# Shaping a minibinder around a phenylalanine on a transglutaminase-like protein

A phenylalanine sits in a loop just past the end of a strand in our target, a transglutaminase-like superfamily protein from Erythrobacteraceae. The starting design, a 63-residue minibinder, met that aromatic ring with its first and third helices.

The target sequence: MPKLRTFLALDSADRLATFEAMAALLYAKALVAGVASGRWHERFVSVGAPRTGTPQGAELEVTRRTRFAIARALRNVPGSPNCLPQALAARSMLQRRGIEADLFIGTRLDGAQENRFHAWLKVGDEWVTGLCDETEYALFTGHGAEVA

The starting binder: MSKRRKKERKAFKEALKYFIKKFKKNKKLHKLAKKLLKEFEKATPEEEPELPRKAGREFFPGL

In silico complex, binder last:
């Protein structure tokens, strides 16, 4: 029962965040599945350039608690939500806490079929979901450095 | 064109070809993926940087 003992040892805020993350993951998985089934939904558009710099103080603490809550929830929800649902779930949690996170989506530069697409979430330089080597991907999301 | 940008261009084209196959039963998305691939093949250097963002907005929720 190591998972249960670990869960019960969490403070109440982290336990609640874990349940929130479970709900957020299931909702994001359903959203992504709806698009994949060919149903058109309102497109969710991220605007603006990615945030620069590293969060500090209370903002860093909230960012890290959200990361860990998503990681805990991921081990406990059915269906093994993929990287995009994970990033969307974490972003929604951070948005509710007043923190803007940047969503990245890329395709592999090396043509590999396995894990061809990847999605990840960062608050400035702080990783939240989907830790990877960003240099291995071509970005769909783009950064605001080059204006069309 | 730099080696990096050339690799990125190839990767985006391959992703669009993947979407053409993935959405073969969704007329709207299938047609859009084909259209975007043609735009990519014809894009000027000035037009090309916006096309990945356009594809991202169409095929990935939350962008």
């Amino acid at each position: 029962m190591p998972k249960l003992r670990t869960f019960l040892a969490l403070d109440s805020a982290d336990r609640l965040a874990t349940f929130e993350a479970m709900a957020a993951l299931l909702y994001a998985k359903a959203l992504v599945a709806g698009v994949a089934s060919g149903r058109w939904h309102e497109r969710f558009v991220s605007v603006g350039a990615p945030r620069t710099g590293t969060p500090q103080g209370a903002e860093l603490e909230v960012t890290r608690r959200t990361r860990f809550a998503i990681a805990r929830a991921l081990r406990n929800v059915p269906g093994s939500p993929n990287c995009l649902p994970q990033a969307l779930a974490a972003r929604s949690m951070l948005q509710r806490r007043g923190i803007e996170a940047d969503l990245f989506i890329g395709t592999r530069l090396d043509g590999a079929q396995e894990n061809r697409f990847h999605a990840w979430l960062k608050v400035g330089d702080e990783w939240v979901t989907g830790l990877c080597d960003e240099t291995e991907y071509a970005l769909f999301t783009g950064h605001g450095a080059e204006v069309a | 064109m730099s080696k990096r940008r050339k690799k990125e261009r190839k990767a985006f084209k391959e992703a669009l070809k993947y979407f053409i196959k993935k959405f073969k039963k969704n007329k709207k998305l299938h047609k859009l993926a084909k259209k975007l691939l043609k735009e990519f093949e014809k894009a000027t250097p000035e037009e090309e940087p916006e096309l990945p963002r356009k594809a991202g907005r169409e095929f990935f929720p939350g962008l």

Binder helix 1 lay across the target's Thr107, Leu109, Phe117, Ala138 and that loop residue, Phe140. Helix 3 made a backbone hydrogen bond with Phe140 and ran on toward the target's Val32 and Val35.

All structures and binding changes here were computed by a predictive model, not measured. Each step mutated the incumbent, the best design so far. Mutated positions always belong to the binder, and the residues they touch belong to the target.

## Step 1: Glu8Trp + Phe60Tyr + Gly62Ile

Glu8 in helix 1 rested on Leu109 and Ala138. In helix 3, Phe60 touched Ile105, Phe117 and Phe140, and the Gly62 backbone hydrogen-bonded to Arg91.

Predicted binding deteriorated, so the starting design stayed. Tyr60 kept the same partners and Trp8 bonded to the Leu139 backbone, but the pose shifted and the Arg91 bond disappeared. The combined bulk may have fitted poorly.

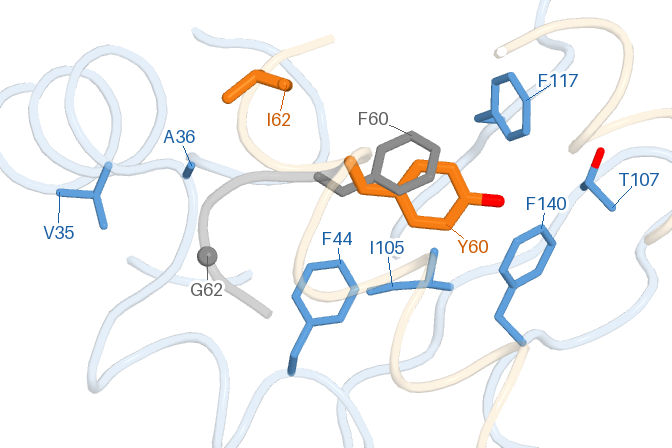
Phe60Tyr and Gly62Ile near target Val35, Ile105, Phe117 and Phe140, with the old binder laid onto the new pose (old side chains gray, new ones orange, target residues blue). In every panel, a dashed line is a polar contact in that particular model; the text follows the consensus of the predictions, so the two can differ.

## Step 2: Phe12Leu + Phe23Ile + Gly62Ser

Phe12 in helix 1 covered Thr107, Ala138, Leu139 and Phe140. Phe23 had no stable partner, and Gly62 held Arg91.

With these mutations, the binder was expected to bind far worse. No reliable pose emerged, leaving no contacts to show which change was responsible.

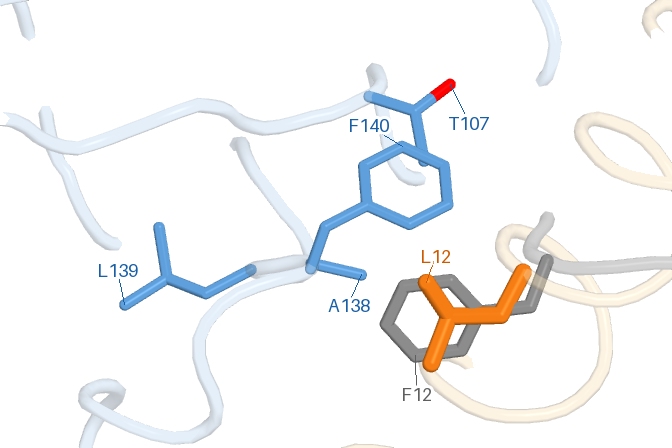
Phe12Leu beside target Thr107, Ala138, Leu139 and Phe140.

## Step 3: Glu14Asp + Arg57Gln + Leu63Asp

Glu14 grazed Arg116, Arg57 leaned on Val45, and the terminal Leu63 nestled against Leu103, Ile105 and Thr141.

Afterward, the modelled affinity was far lower, and the binder could not be placed with confidence. One plausible cost was putting a carboxylate, which prefers water, among hydrophobic side chains.

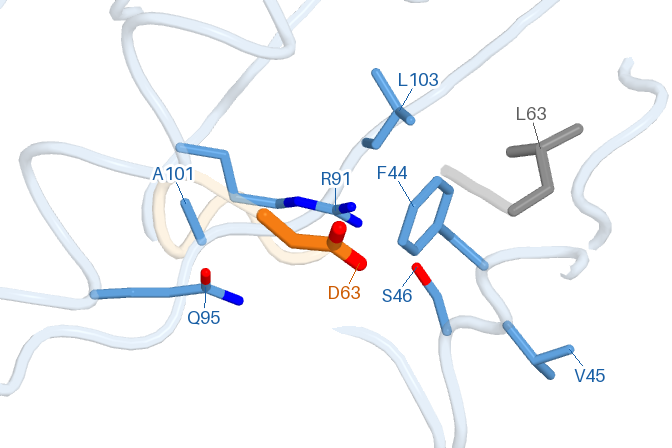
Leu63Asp overlaid on the earlier pose, near target Phe44, Arg91 and Leu103.

## Step 4: Ile20Val + Gly62His + Leu63Met

Ile20 made no lasting contact. At the tail, Gly62 bonded to Arg91 and Leu63 lay against Leu103, Ile105 and Thr141.

This variant outperformed the incumbent in predicted binding and replaced it. In a shifted pose, Met63 reached Phe117, while Val20 and His62 had no steady partners. The binder's Phe19 and Pro52 picked up Phe140 as its Phe60 let go. The gain may have come from this repacking around the target's rings.

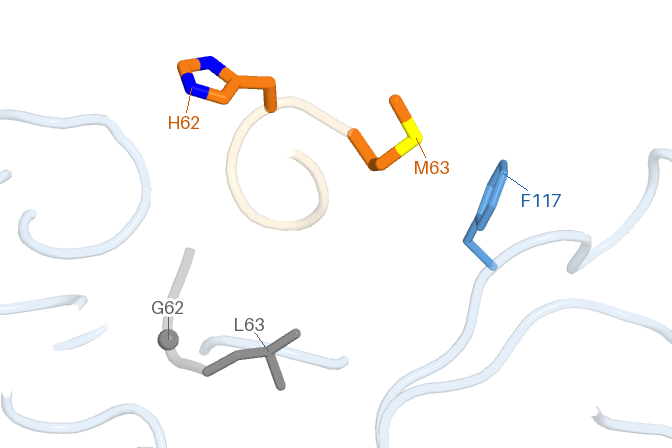
Leu63Met and Gly62His with target Phe117, the old binder superimposed on the new pose.

## Step 5: Glu8Pro + Ala11Arg + Phe19Met

Along helix 1, Glu8 touched Leu109 and Ala138, Ala11 faced Leu109, and Phe19 met Phe117 and Phe140.

Against the incumbent, computed affinity came out far lower, with no dependable pose. Proline lacks the backbone NH that a helix needs, and arginine may have crowded Leu109, though neither was tested alone.

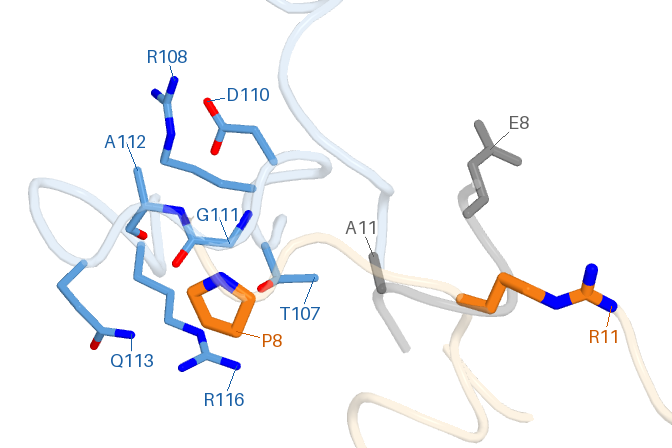
Ala11Arg and Glu8Pro overlaid on the earlier pose, near target Thr107, Arg108 and Arg116.

## Step 6: Glu58Lys + Phe60Ala + Pro61Ala

In the incumbent's helix 3, Glu58 brushed His41 and Pro61 touched Trp40. Phe60 sat among Leu84, Ile105, Phe117, His118 and Ala119.

The computed outcome was positive for binding, and all three mutations were kept. Lys58 formed a salt bridge with Glu42, Ala60 met Phe44, and Ala61 settled on Val35 and Ala36. The binder's Met63 also gained Phe140. Small, helix-friendly alanines probably let this end seat better, although the new charge pair could share the credit.

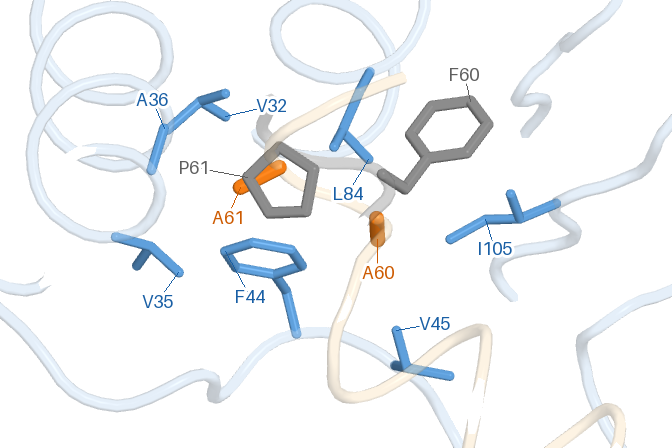
Phe60Ala and Pro61Ala among target Val35, Ala36, Phe44 and Ile105.

## Step 7: Phe12Ile + Lys25Gly + Ala61Pro

Phe12 still covered Thr107 and Ala138 through Phe140. Lys25, in a loop, had no regular contact, and Ala61 faced Val35 and Ala36.

Predicted binding deteriorated sharply, and the pose became uncertain. Beta-branched isoleucine may have suited helix 1 poorly. Earlier designs had accommodated Pro61, so any harm from it presumably depended on its new surroundings.

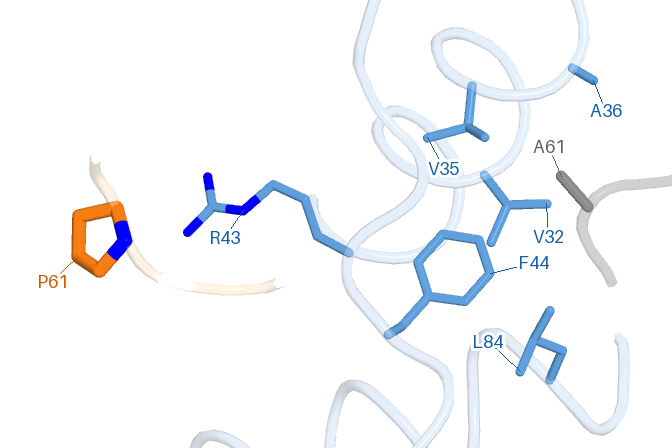
Ala61Pro overlaid on the earlier pose, beside target Val35, Ala36 and Phe44.

## Step 8: Ala11Asp + Tyr18Glu + Ala60Met

Ala11 lay against Leu109, Tyr18 against Arg116 and Phe117, and Ala60 against Phe44.

So changed, the binder was predicted to bind much worse and had no trustworthy pose. Two new acids on a largely nonpolar contact face were a likely burden, as was the longer side chain at 60.

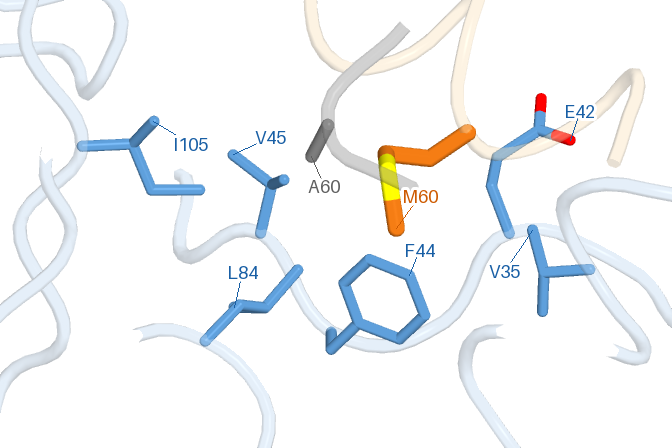
Ala60Met overlaid on the earlier pose, near target Phe44, Leu84 and Ile105.

## Step 9: Pro52Tyr + Gly56Phe + Ala61Leu

Along helix 3, Pro52 skimmed Leu139 and Phe140, Gly56 skimmed Val45 and Phe140, and Ala61 rested on Val35 and Ala36.

The expected affinity after these mutations was far lower. Tyr52 found Phe140, Phe56 found Ile105 and Leu61 found Val32, but the binder's Arg53 lost its backbone bond with Phe140. The larger side chains may have propped the helix away from that loop.

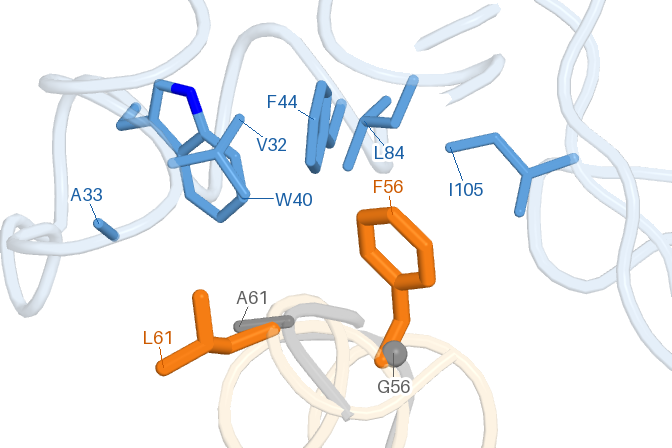
Ala61Leu and Gly56Phe near target Val32, Phe44 and Ile105, the old binder superimposed on the new pose.

## Step 10: Phe12Arg + Ala15Leu + Tyr18Met

Phe12 spanned Thr107 and Ala138 through Phe140, Ala15 touched Thr107 and Phe117, and Tyr18 met Arg116 and Phe117.

This design fell well short of the incumbent in modelled binding. Arg12 bonded to the Leu139 backbone but left Thr107 and Phe140, Leu15 added Phe140, and Met18 only grazed Arg116. The pose moved and the binder's Arg53 again lost its backbone bond, suggesting that changes in helix 1 could unseat helix 3.

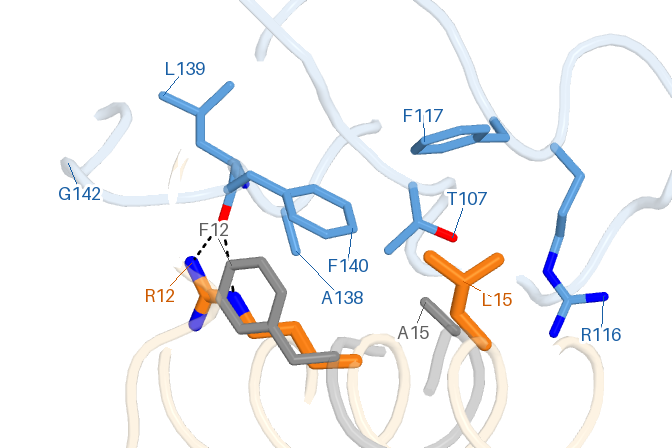
Phe12Arg and Ala15Leu beside target Thr107, Phe117, Leu139 and Phe140.

## Step 11: Ala61Tyr + His62Pro + Met63Pro

Ala61 touched Val35 and Ala36, His62 touched Ala36, and Met63 lay among Ile105, Phe117 and Phe140.

Relative to the incumbent, predicted affinity was far lower, without a credible pose. Consecutive prolines could have distorted the end of the helix while removing methionine's long, flexible reach.

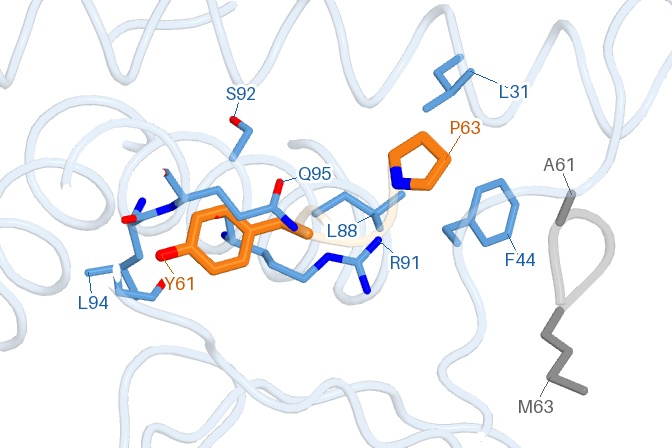
Ala61Tyr and Met63Pro overlaid on the earlier pose, near target Phe44, Leu88 and Arg91.

## Step 12: Phe12Leu + Pro52Leu + Arg53Glu

All three positions bordered the target's Phe140. Phe12 pressed against it, Pro52 brushed it, and Arg53 bonded to its backbone while touching Val47 and Gly142.

The computed effect on binding was positive, making this the incumbent. Leu12 retained Thr107, Ala138 and Phe140, and Leu52 packed against Phe140. Glu53 kept the backbone bond, touched Thr141 and added a hydrogen bond to the Gly142 backbone. A closer fit around this loop probably helped. Phe12Leu had also appeared in step 2, a reminder that a group's result cannot be assigned to each member.

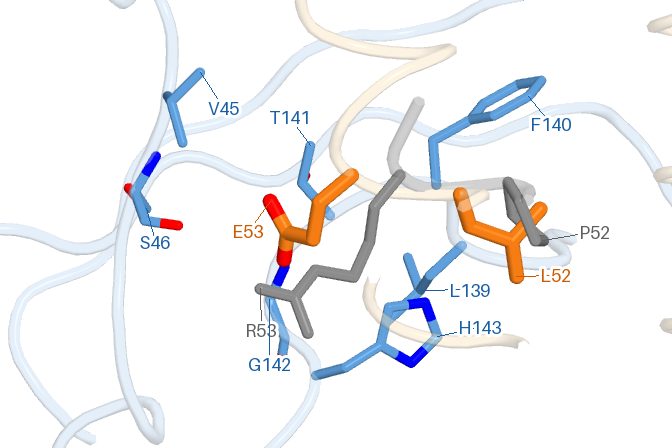
Arg53Glu and Pro52Leu along target Leu139, Phe140, Thr141 and Gly142.

## Step 13: Leu12Tyr + Tyr18Glu + Lys58Arg

Leu12 touched Thr107, Ala138 and Phe140, and Tyr18 leaned on Phe117. Lys58 no longer had a steady partner.

Modelled binding weakened. Tyr12 bonded to the Leu139 backbone, Glu18 formed a salt bridge with Arg116, and Arg58 touched Glu42. These polar gains apparently did not repay the packing that positions 12 and 18 gave up on Thr107 and Phe117.

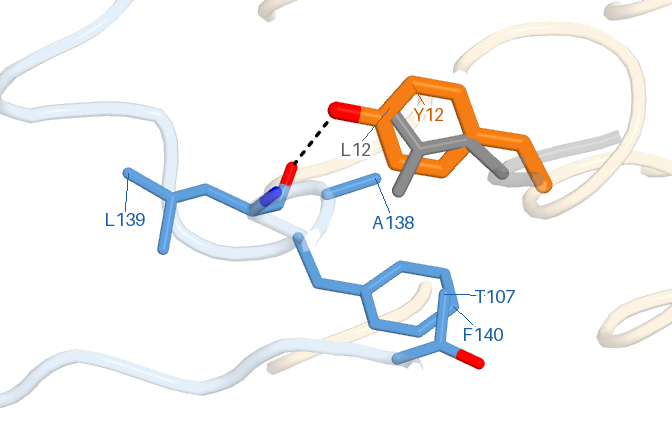
Leu12Tyr beside target Thr107, Ala138, Leu139 and Phe140.

## Step 14: Glu8Leu + Glu53Tyr + Gly56Val

Glu8 rested on Leu109 and Ala138, Glu53 bonded to Phe140 and Gly142, and Gly56 lightly touched Ile105 and Phe140.

With these changes, the binder was expected to bind far worse. Leu8 kept the same neighbors and Val56 pressed on Ile105 and Phe140, but the pose shifted and Tyr53 traded its hydrogen bonds for contact with Val45 and Val47. Losing that hold on the loop was the likeliest cost.

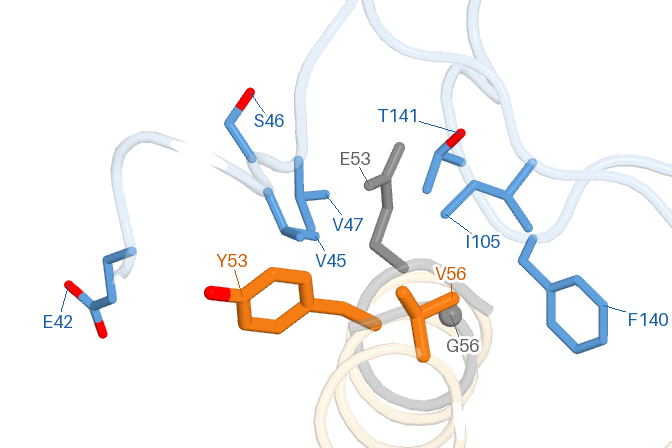
Glu53Tyr and Gly56Val among target Val45, Val47, Ile105 and Phe140.

## Step 15: Tyr18Glu + Leu52Ala + Lys58Tyr

Tyr18 lay on Phe117 and Leu52 on Phe140, while Lys58 lacked a consistent contact.

Afterward, predicted affinity was lower. Glu18 again exchanged Phe117 for a salt bridge with Arg116, Ala52 still reached Phe140, and Tyr58 found no partner. Thinner coverage of both target rings may explain the decline.

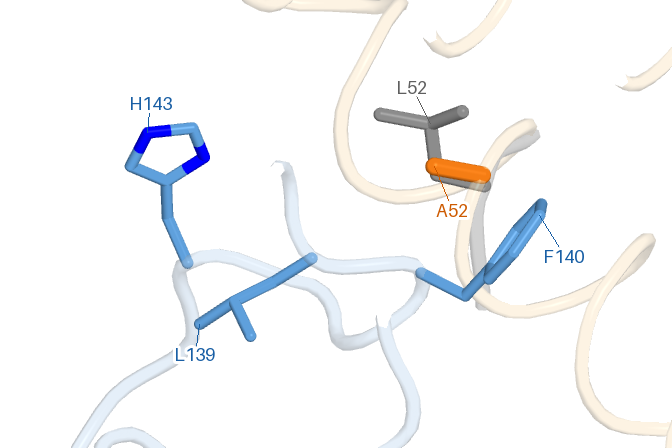
Leu52Ala near target Leu139, Phe140 and His143.

## Step 16: Phe40Tyr + Glu41Lys + Gly56Ala

Phe40 and Glu41, in helix 2, made no sustained target contact. Gly56 just reached Ile105 and Phe140.

This variant roughly matched the incumbent in computed binding and was not adopted. Tyr40 and Lys41 stayed off the interface. Ala56 met Val45 and Phe140, while the binder's Ala60 lost Phe44. There seemed to be room for a methyl group at 56, with no evident benefit.

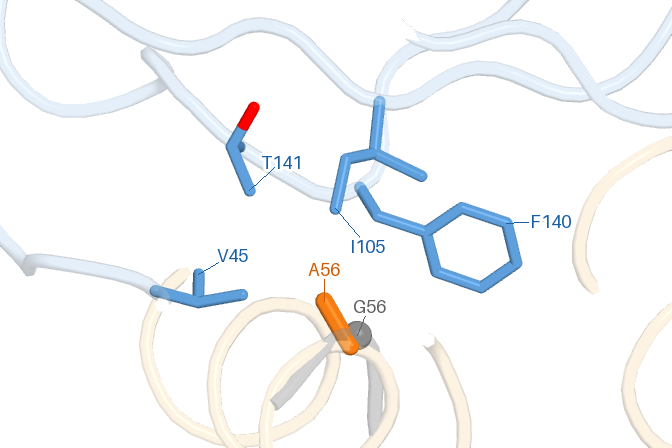
Gly56Ala among target Val45, Ile105, Phe140 and Thr141.

## Step 17: Glu14Lys + Tyr18Gln + Met63Glu

The Glu14 backbone bonded to Arg116, Tyr18 touched Phe117, and Met63 lay against Ile105, Phe117 and Phe140.

Modelled affinity was far below the incumbent's. In a displaced pose, Lys14, Gln18 and Glu63 merely brushed Gly111, Gln113 and Asn82, respectively. Polar replacements probably could not sustain the hydrophobic cluster around Phe117, and Lys14 may have repelled Arg116.

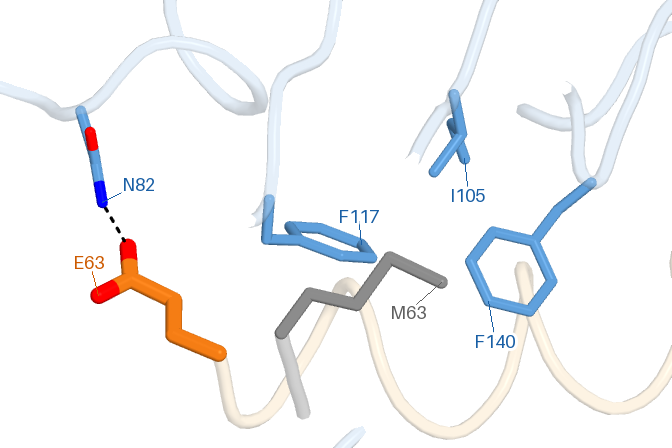
Met63Glu with target Asn82, Ile105, Phe117 and Phe140.

## Step 18: Ala15Asn + Tyr18Trp + Ala60Leu

Ala15 fitted against Thr107, Phe117 and Phe140, Tyr18 against Phe117, and Ala60 against Phe44.

The computed outcome was strongly negative for binding. Asn15 hydrogen-bonded to Thr107 and Arg116, Trp18 covered Arg116 and Phe117, and Leu60 moved onto Ile105 and Phe117. Meanwhile, the binder's Met63 lost Ile105 and its Ala61 lost Ala36, so the larger residues may have displaced their own neighbors.

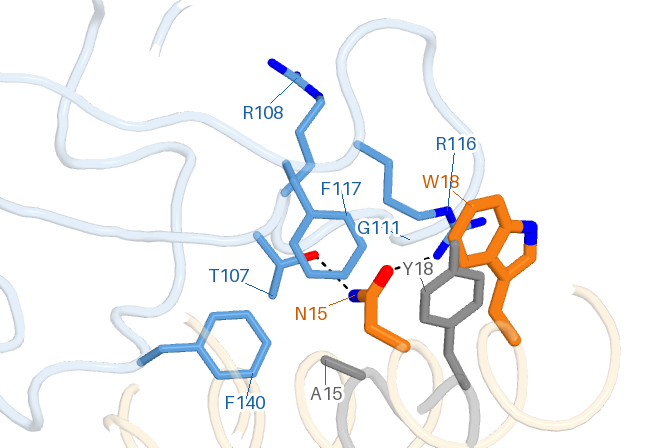
Ala15Asn and Tyr18Trp near target Thr107, Arg116, Phe117 and Phe140.

## The final design

The best design came from step 12 and was predicted to bind far better than the start, with a confidently modelled interface. It carried Phe12Leu + Ile20Val + Pro52Leu + Arg53Glu + Glu58Lys + Phe60Ala + Pro61Ala + Gly62His + Leu63Met.

Its sequence: MSKRRKKERKALKEALKYFVKKFKKNKKLHKLAKKLLKEFEKATPEEEPELLEKAGRKFAAHM

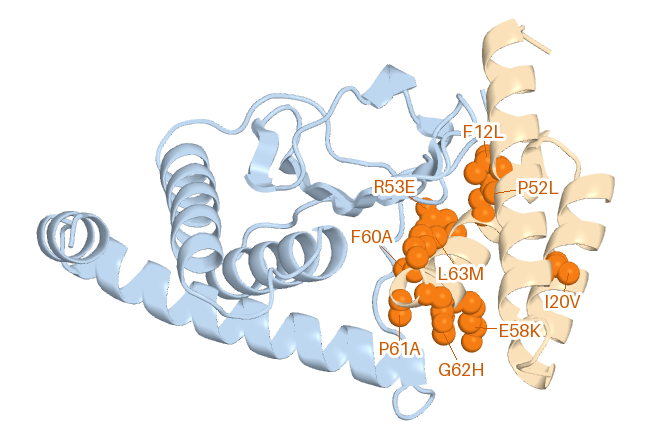
The whole final complex, with the target pale blue, the binder pale orange and side chains that differ from the start as orange spheres.

## What this target wants

The predictions favored nonpolar cover for the target's Phe140 and Phe117: leucines at binder positions 12 and 52, aromatic rings at 18 and 19, and Ala15 and Met63 touching both target rings. They also favored a backbone hydrogen bond from position 53 to Phe140, with glutamate there adding a bond to Gly142. The binder's Arg4 held the target backbone at Thr135 and Tyr137 but was never varied.

Elsewhere, the predictions preferred small residues: alanine at binder positions 11, 15, 60 and 61, and glycine or alanine at 56. Because mutations came in groups, each preference remains an inference. The weaker variants suggested avoiding bulk at those close contacts, acids at 63, new prolines in the contacting helices, and polar contacts bought at the expense of packing on the target's two phenylalanines.